The target was a bacterial HTH araC/xylS-type domain-containing protein, with this sequence: MLTITTPALEAKRKGLTHTRLQQVLGYICTHLDSAEPTLRERDLSLTELAEVISISPTYFATLFKQAMGISPRQYVIQQRVEQAKLMLSKTDLAIADIALQVGFSSQSHLTQHIKRSTGKTPKQIR

The starting binder was an antibody Fv: VH: QVQLVQSGAEVKKPGASVKVSCKASGYTFTDHLLHWVRQAPGQGLEWMGYIFAGIDSTKYNEKFKGKATMTSDTSASTAYMELSSLRSDDTAVYYCARADVADDGGAYYWGQGTTVTVSS VL: DIVMTQSPSTLSASVGDRVTITCKASQSIYDNLAWYQQKPGKAPKLLISDTDKLQSGVPSRFSGSGSGTEFTLTISSLQPDDFATYFCQQDFFTLLTFGQGTKLEIK

Co-folded model of the target and the binder:
């Protein structure tokens, strides 16, 4: 990689490097599920994700969207929805249990996002 | 209160260039993308590209590469779009718009628009 | 690149009519669909964000629905102030795209 600028300016202009992006994506992957509704202090908020790479939440959101093409929140929802769709097709787990296991707060919350993503309810996917 | 205030209307001859400005206030200019969108008379909205001043990055719609040049002055919280080699079909209203990349919205704040008229 | 397709291009209706405008995305945008109203010489005005979230000050006769790739804007009882052009816009991808617009005209 070639740069014509100082290290500080280079870091600013590079934005979300491959390494920093992988740190955030890895963090999301390992924290998708909410352990318990009452223990869910870390809901993969913008603040939480930005702290992974020690930058402000707003700047992080813009960097992430520029790098990934979608916002951090939309990425998290997309990952949770995809995992839920897989569990709906592969298991007999109750829809409410799937919702909690993939990090949604309720069956109603999962149903809203599945429907927004696919146009179908969890029942229709199963 | 987010505001985007654009420069005034321009009348230009074919072959000239024009530079439209968009002064931002009410937010941290370097933390957000700023989009440019045009609307030819009687036509729909057409995305031209964005500038991300925080990393000095731009992205252009392929249609406008070579026509439009987007820059910014972060000390003035102002974005610029220069249109070169103007033709009559560049006559349009040009808008700047701020997208909210945070998860709360999808709301856009629009400048008031800058009318560029290209006529002989 | 994502394509947003609106229908119809022009809609003629009378005051009091119920009208529906449709927007289709070439790929899923989840609920990241906005509806704008635009009157001649004015900047677009946001009516609905996130598919169905009505903006402050927008009359309740406006509603949105849909998900994934198909979305609708409905005006339950058309008023004289509603004759305008309407655009859908996706905000899921960084590269903004708009429907081509629907001109709502008085019959």

All structures and binding outcomes here were computed, not measured. Binder residues are marked HC (heavy chain) or LC (light chain) and numbered sequentially along each chain, without an antibody numbering scheme. Unmarked residues belong to the target.

The site was largely helical. In the starting model, the heavy chain covered Thr58, Tyr59, Ala61, Thr62, Leu63 and Gln66, and reached toward Arg13 and Gly15. The light chain met Lys65, the loop residues Gly69 and Ile70, and Gln74, and extended to Arg116 and Ser117. Each trial mutated the best design so far, called the incumbent.

## Trial 1

Glutamate went in place of HC Asp56 and tryptophan in place of HC Asp103. The aspartates had only grazed Arg13 and Arg73, respectively. The predicted verdict was destabilizing for binding, and the starting design stayed.

The variant could not be placed reliably on the target, so its contacts were unknown. Trading an acid near an arginine for a bulky ring may have cost some electrostatic attraction.

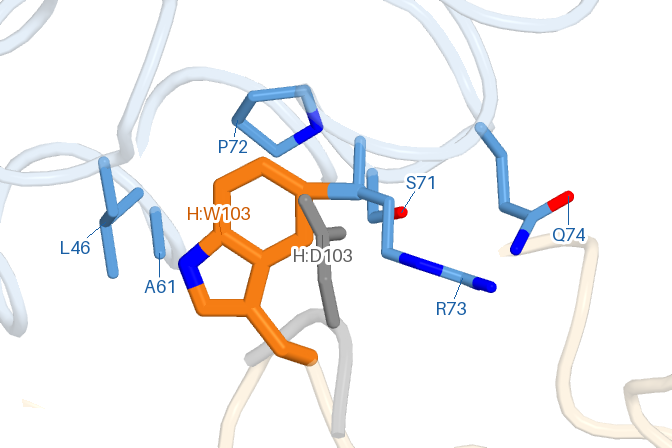
Tryptophan in place of HC Asp103 near Leu46, Ser71 and Arg73, with the old side chain gray, the new one orange and target residues blue. These views use one predicted model apiece and draw its polar contacts as dashes; a bond that most other predictions lack is treated as absent in the text.

## Trial 2

This trial put leucine in place of HC Gly54 and glutamine in place of HC Val101. The glycine had lightly touched Lys12 and Tyr59, while the valine rested against Ala61 and Thr62. The variant was expected to bind far more weakly than the incumbent and was dropped.

No dependable structure emerged. Leucine may have crowded a turn suited to glycine, or the longer, polar glutamine may have fitted poorly against the target's methyl groups.

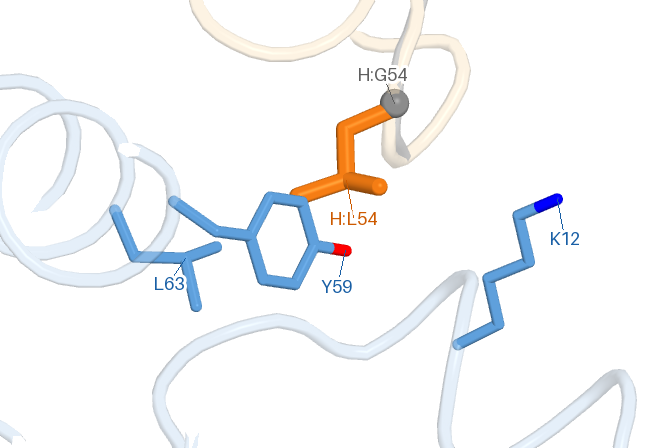
Leucine in place of HC Gly54, overlaid on the incumbent's pose, with Lys12, Tyr59 and Leu63.

## Trial 3

The mutations were valine in place of HC Tyr50, which had brushed Gln66, and asparagine in place of LC Ser28, which had brushed Ser117. The prediction: a worse binder. Neither was kept.

Those marginal contacts did not explain the loss, and the new binding geometry was uncertain. The tyrosine might have supported neighboring binder loops.

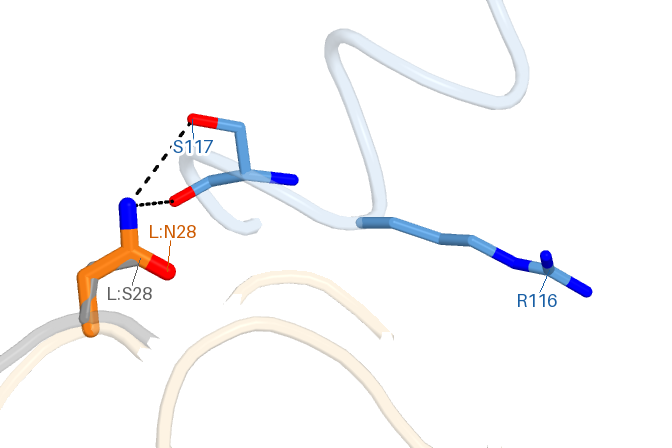
Asparagine in place of LC Ser28, beside Arg116 and Ser117.

## Trial 4

Arginine was tried in place of HC Ser57, with asparagine in place of LC Phe92. The serine had just reached Gln66, and the phenylalanine lay against Ile70 and Gln74. Against the incumbent, the pair was predicted to make a poorer binder and was set aside.

Its placement was unresolved. Removing an aromatic ring from Ile70 plausibly sacrificed hydrophobic packing, though the added positive charge could also have contributed.

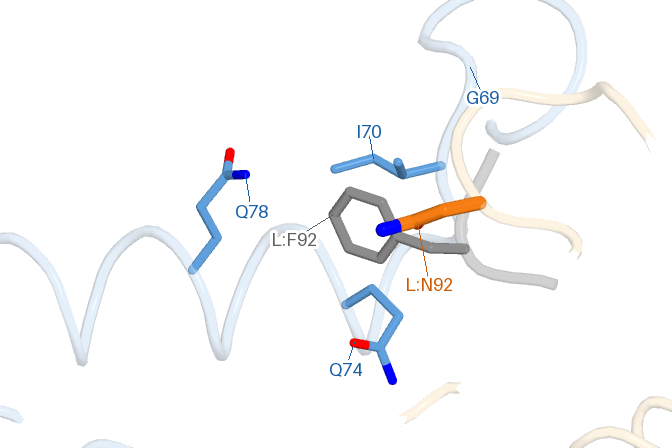
Asparagine in place of LC Phe92, overlaid on the incumbent's pose, with Gly69, Ile70 and Gln74.

## Trial 5

This variant had lysine in place of HC Asp31 and threonine in place of LC Tyr30. The aspartate had contacted Thr58 and Tyr59, with a backbone hydrogen bond to Thr62, while the tyrosine leaned on Ser117. The pair was a large predicted loss for binding and was discarded.

No trustworthy contacts could be read. Charge reversal may have disturbed a close fit against the helix, and threonine probably lacked the tyrosine's reach.

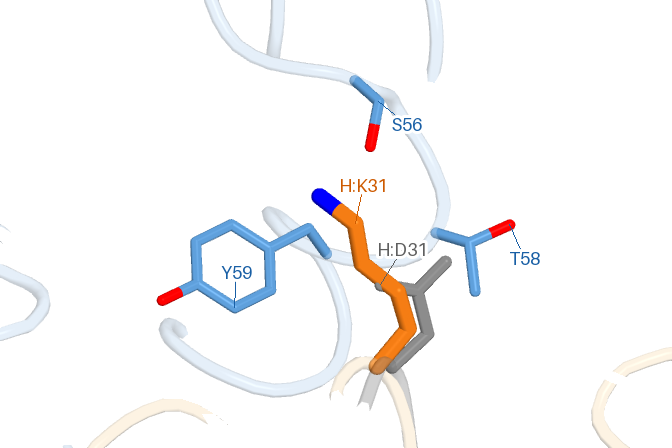
Lysine in place of HC Asp31, overlaid on the incumbent's pose, with Ser56, Thr58 and Tyr59.

## Trial 6

Aspartate went in place of HC Gly54, at the edge of Lys12 and Tyr59. Leucine went in place of LC Asn32, which had packed against Gln74 and hydrogen-bonded to it. The computed verdict was destabilizing for binding, so the incumbent stood.

The complex was too uncertain to inspect. Leucine's side chain cannot form hydrogen bonds, which offered one explanation, and losing glycine's flexibility offered another.

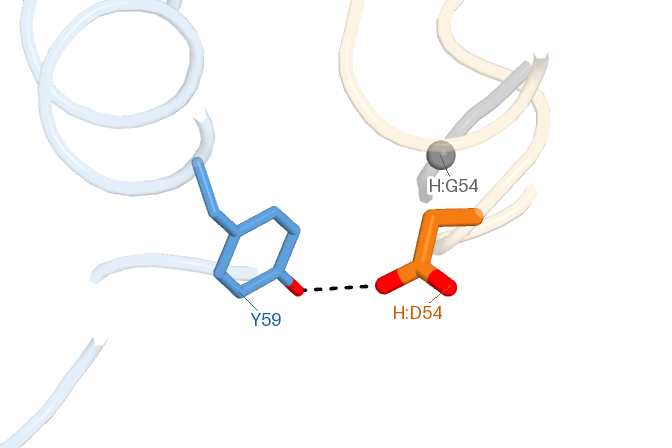
Aspartate in place of HC Gly54, beside Tyr59.

## Trial 7

Glutamate was placed at two neighboring positions, in place of HC Ile55 and HC Asp56. The isoleucine had nestled against Arg13, Gly15 and Leu63, whereas the aspartate only skimmed Arg13. The variant was expected to bind more weakly than the incumbent and was not retained.

It had no well-defined pose. Despite the nearby arginine, a carboxylate may have been a poor substitute for nonpolar contact with Leu63.

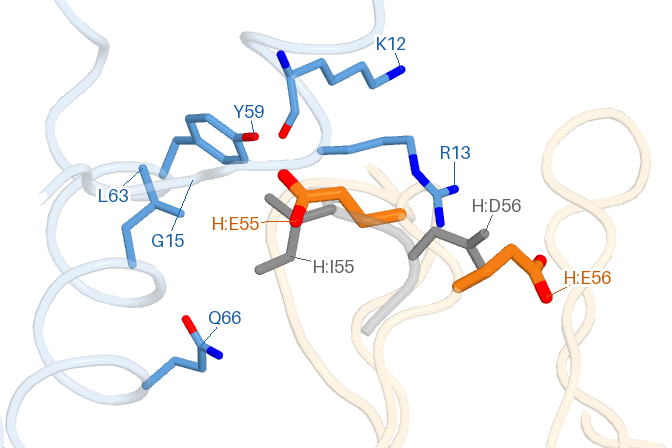
Glutamates in place of HC Ile55 and HC Asp56, overlaid on the incumbent's pose, with Arg13, Gly15 and Leu63.

## Trial 8

The mutations were lysine in place of HC Gly54 and phenylalanine in place of HC Asp103. The glycine had faintly contacted Lys12 and Tyr59, and the aspartate Arg73. The prediction: a much worse binder. The incumbent remained.

New contacts could not be assigned. Nonpolar, acidic and basic replacements for HC Gly54 had now all appeared in losing pairs, suggesting a constraint of space or backbone shape, although none was tested alone.

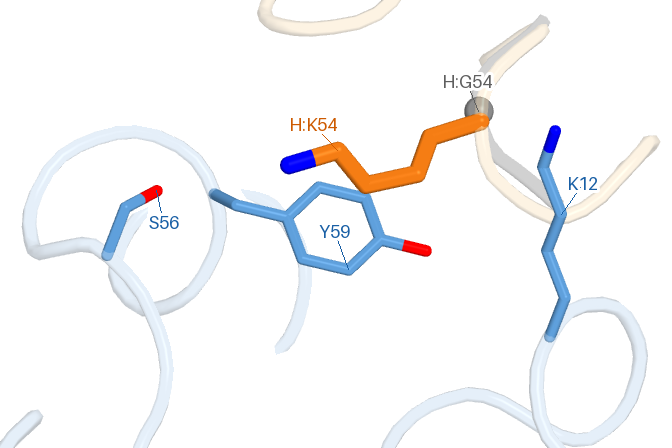
Lysine in place of HC Gly54, overlaid on the incumbent's pose, with Lys12, Ser56 and Tyr59.

## Trial 9

Tyrosine went in place of both HC Ile55, which had sat against Arg13, Gly15 and Leu63, and HC Asp103, at the fringe of Arg73. Compared with the incumbent, this was predicted to leave a poorer binder, and it was dropped.

The model gave no reliable arrangement. A ring may have been too large for the isoleucine's niche, and the acid near Arg73 may again have been missed.

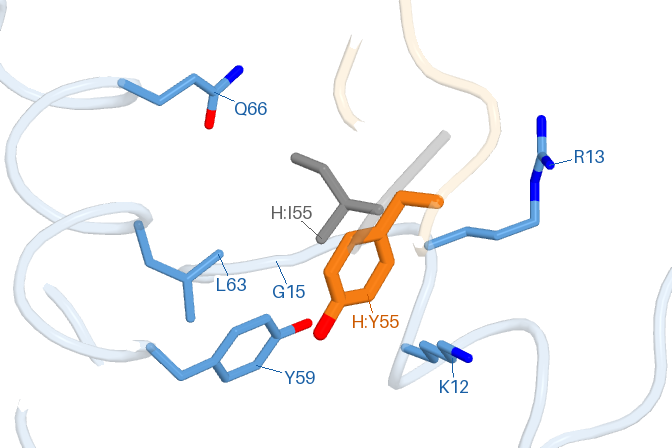
Tyrosine in place of HC Ile55, overlaid on the incumbent's pose, with Arg13, Gly15 and Leu63.

## Trial 10

This trial put glutamate in place of LC Asp31, which had formed a salt bridge with Arg116, and tryptophan in place of LC Phe92, which had covered Ile70 and Gln74. Together they were a predicted loss for binding, and the incumbent held.

The binding mode was unclear. Both mutations preserved chemical character while adding size. The larger ring may have fitted badly beside Ile70, but the two effects could not be separated.

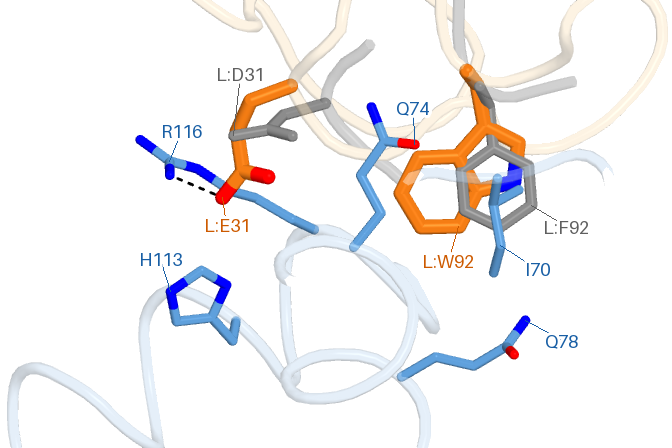
Tryptophan in place of LC Phe92 and glutamate in place of LC Asp31, with Ile70, Gln74 and Arg116.

## Trial 11

Phenylalanine went in place of HC Ala102, which had scarcely reached Leu46, and glutamine in place of LC Phe93, which had rested on Ile70. The predicted verdict was stabilizing for binding, and the variant became the incumbent.

HC Phe102 packed against Leu46, Pro57 and Thr58, while LC Gln93 only grazed Lys65 and Gly69. LC Tyr30 gained packing with Gln74 as LC Asn32 lost it, and LC Asp91 lost its salt bridge to Lys65. Covering a mostly nonpolar patch beyond alanine's reach plausibly outweighed those losses, though neither mutation was isolated.

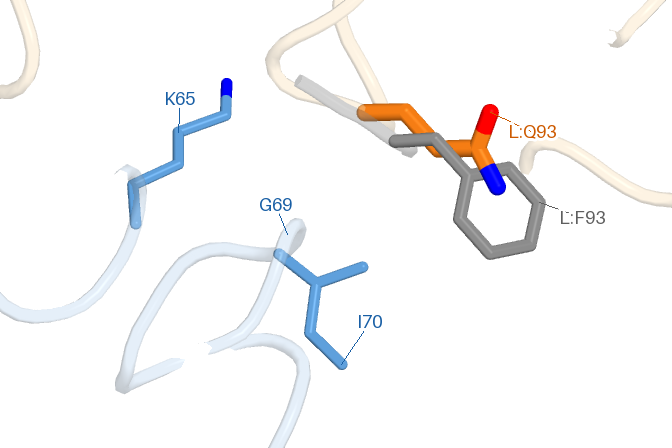
Glutamine in place of LC Phe93, with Lys65, Gly69 and Ile70.

## Trial 12

The mutations were tryptophan in place of HC Phe52 and serine in place of LC Asn32. The phenylalanine had sat among Tyr59, Thr62, Leu63 and Gln66, and the asparagine hydrogen-bonded to Gln74. The variant was expected to bind far more weakly than the incumbent and was discarded.

It could not be positioned with confidence. Tryptophan may have overfilled a snug site on the helix, and serine may have fallen short of Gln74.

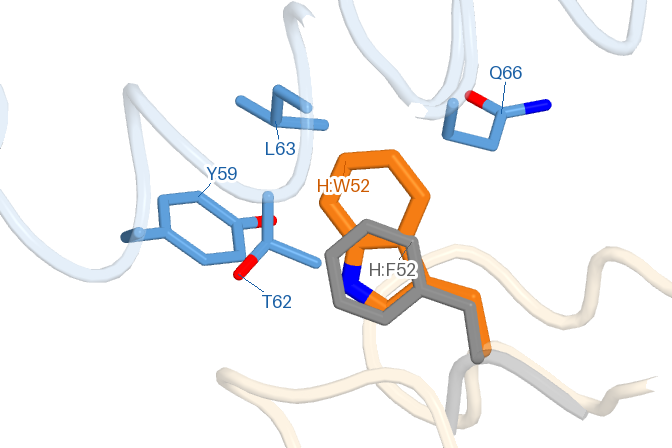
Tryptophan in place of HC Phe52, overlaid on the incumbent's pose, with Tyr59, Thr62, Leu63 and Gln66.

## Trial 13

Serine went in place of HC Phe102, which had covered Leu46, Pro57 and Thr58. Histidine went in place of LC Tyr30, which had spanned Gln74, Arg116 and Ser117. The prediction: a much worse binder. Neither mutation was carried forward.

The new contacts were indeterminate. Both side chains had shrunk, so lost packing on either chain was a reasonable explanation.

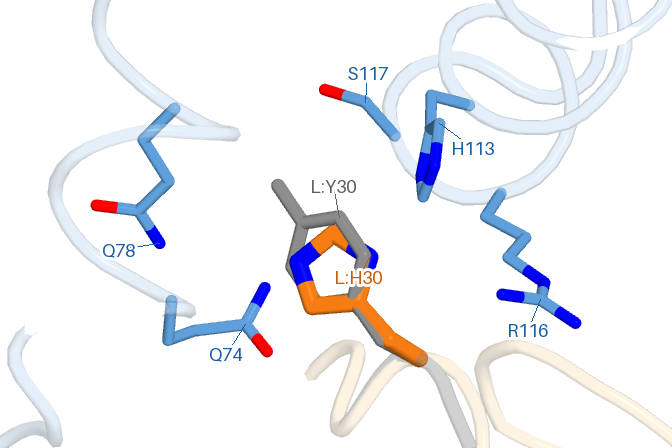
Histidine in place of LC Tyr30, overlaid on the incumbent's pose, with Gln74, Arg116 and Ser117.

## Trial 14

This variant had glutamate in place of HC Ser57 and asparagine in place of LC Gln93. The serine had brushed Gln66, and the glutamine Lys65 and Gly69. Against the incumbent, the pair was predicted to make a better binder, and both mutations were kept.

HC Glu57 hydrogen-bonded to Gln66, and LC Asn93 made a backbone hydrogen bond to Lys65. Glutamate's length probably brought an acceptor within reach, while the shorter amide may have let its loop settle closer.

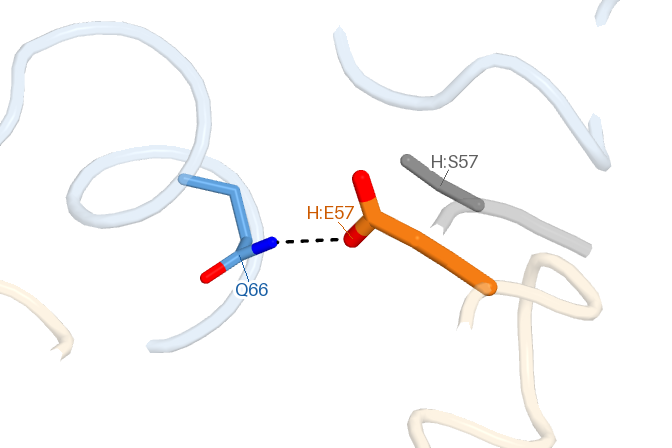
Glutamate in place of HC Ser57, beside Gln66.

## Trial 15

Phenylalanine went in place of LC Ile29, which had no persistent target contact. Glutamate went in place of LC Asp31, which by then formed salt bridges with Arg73 and Arg116. The pair was a predicted gain for binding and gave the new incumbent.

LC Phe29 also made no lasting contact, and LC Glu31 merely skimmed Gln74, without either bridge. Elsewhere, LC Asp91 exchanged its backbone hydrogen bond to Lys65 for a salt bridge, LC Phe92 traded packing with Gln74 for Gly69, and LC Asn93 moved its backbone hydrogen bond from Lys65 to Gly69. The mutated residues' own contacts did not explain the gain, which may have come from reshaped light-chain loops.

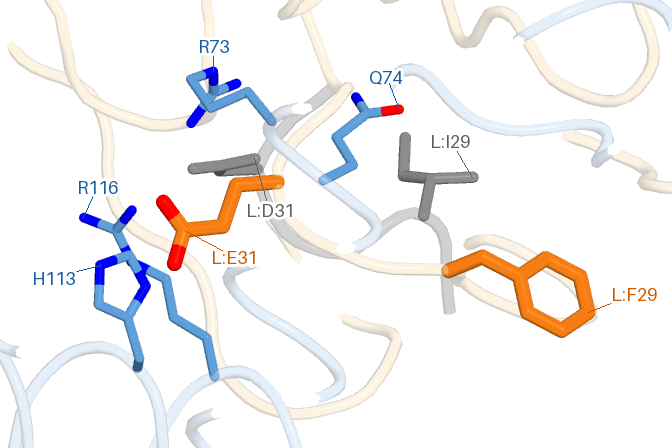
Glutamate in place of LC Asp31 and phenylalanine in place of LC Ile29, with Arg73, Gln74 and Arg116.

## Trial 16

The mutations were glutamate in place of HC Asp31 and aspartate in place of LC Glu31. HC Asp31 had hydrogen-bonded to Ser56, Thr58 and, through backbone, Thr62, while lying against Thr58 and Tyr59. LC Glu31 had grazed Gln74. The computed verdict was roughly neutral for binding, so the incumbent stayed.

HC Glu31 kept the hydrogen bonds but lost packing with Thr58, and LC Asp31 recovered its packing and salt bridge with Arg116. Either both positions tolerated both acids, or opposing effects cancelled.

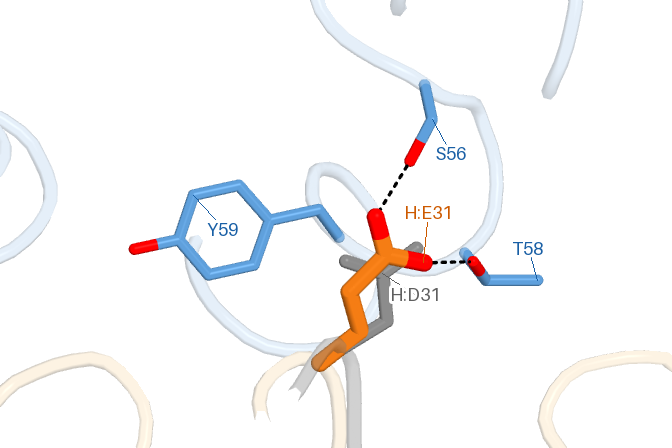
Glutamate in place of HC Asp31, with Ser56, Thr58 and Tyr59.

## Trial 17

Isoleucine went in place of HC Val101, then against Thr58 and Ala61, and phenylalanine in place of LC Tyr30, then against Gln78. The variant was expected to bind more weakly than the incumbent and was not kept.

HC Ile101 retained only Ala61, and LC Phe30 just brushed Gln74. LC Thr94 gained packing with Lys65, but packing was lost between HC Phe102 and Leu46, HC Asp104 and Arg73, and LC Phe92 and Gly69. An extra carbon or a missing hydroxyl apparently sufficed to shift neighboring contacts.

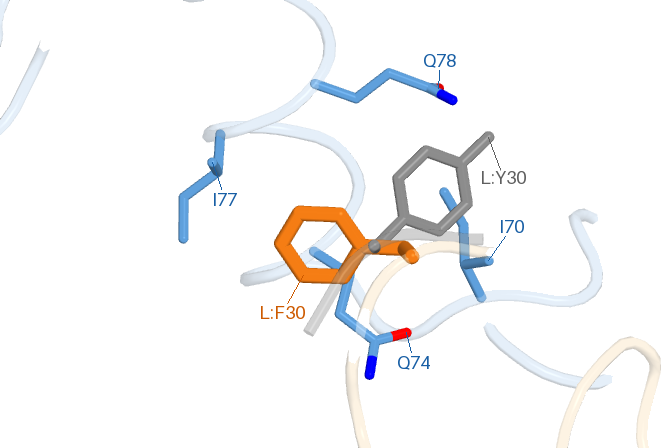
Phenylalanine in place of LC Tyr30, with Ile70, Gln74, Ile77 and Gln78.

## The resulting design

The best design overall came from trial 15: VH: QVQLVQSGAEVKKPGASVKVSCKASGYTFTDHLLHWVRQAPGQGLEWMGYIFAGIDETKYNEKFKGKATMTSDTSASTAYMELSSLRSDDTAVYYCARADVFDDGGAYYWGQGTTVTVSS VL: DIVMTQSPSTLSASVGDRVTITCKASQSFYENLAWYQQKPGKAPKLLISDTDKLQSGVPSRFSGSGSGTEFTLTISSLQPDDFATYFCQQDFNTLLTFGQGTKLEIK

It carried HC Glu57, HC Phe102, LC Phe29, LC Glu31 and LC Asn93. It was predicted to bind far better than the start, with moderate confidence in the modelled interface.

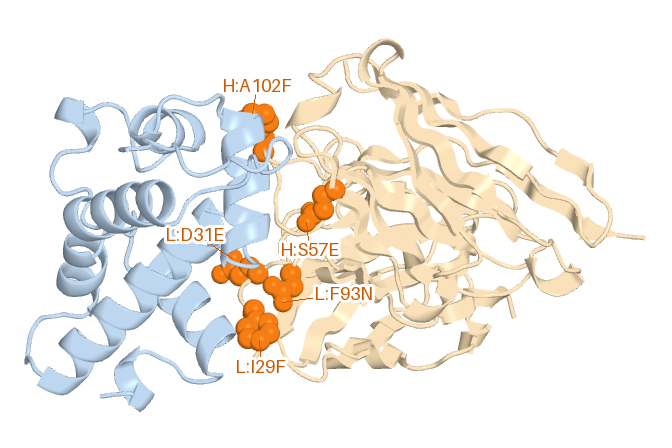
The whole final complex, with the target pale blue, the binder pale orange and side chains differing from the start as orange spheres.

## What the target wanted

The predictions favored closely fitted hydrophobic side chains on and beside the helix from Thr58 to Gln66. HC Phe52 lay against Tyr59, Thr62 and Leu63, HC Leu33 against Thr62, compact HC Val101 against Ala61, and HC Phe102 against Leu46 and Thr58. Nearby, LC Phe92 covered Gly69 and Ile70, and LC Tyr30 met Gln78.

Around that core, they favored acids and hydrogen-bonding groups. HC Asp31 bonded to Ser56 and Thr58, and HC Glu57 to Gln66. Salt bridges joined HC Asp104 and LC Asp50 to Arg73, LC Asp52 to Arg116, and LC Asp91 to Lys65. Small amides also suited the site, with LC Asn32 against Gln74 and LC Asn93 pairing backbones with Gly69.

The predictions disfavored variants that replaced HC Gly54, HC Ile55, LC Tyr30, LC Asn32 or LC Phe92, enlarged HC Phe52 or HC Val101, put aromatics at HC position 103, or added positive charge at HC positions 31, 54 or 57. Because mutations always came in pairs, each of these single-position preferences remained an inference.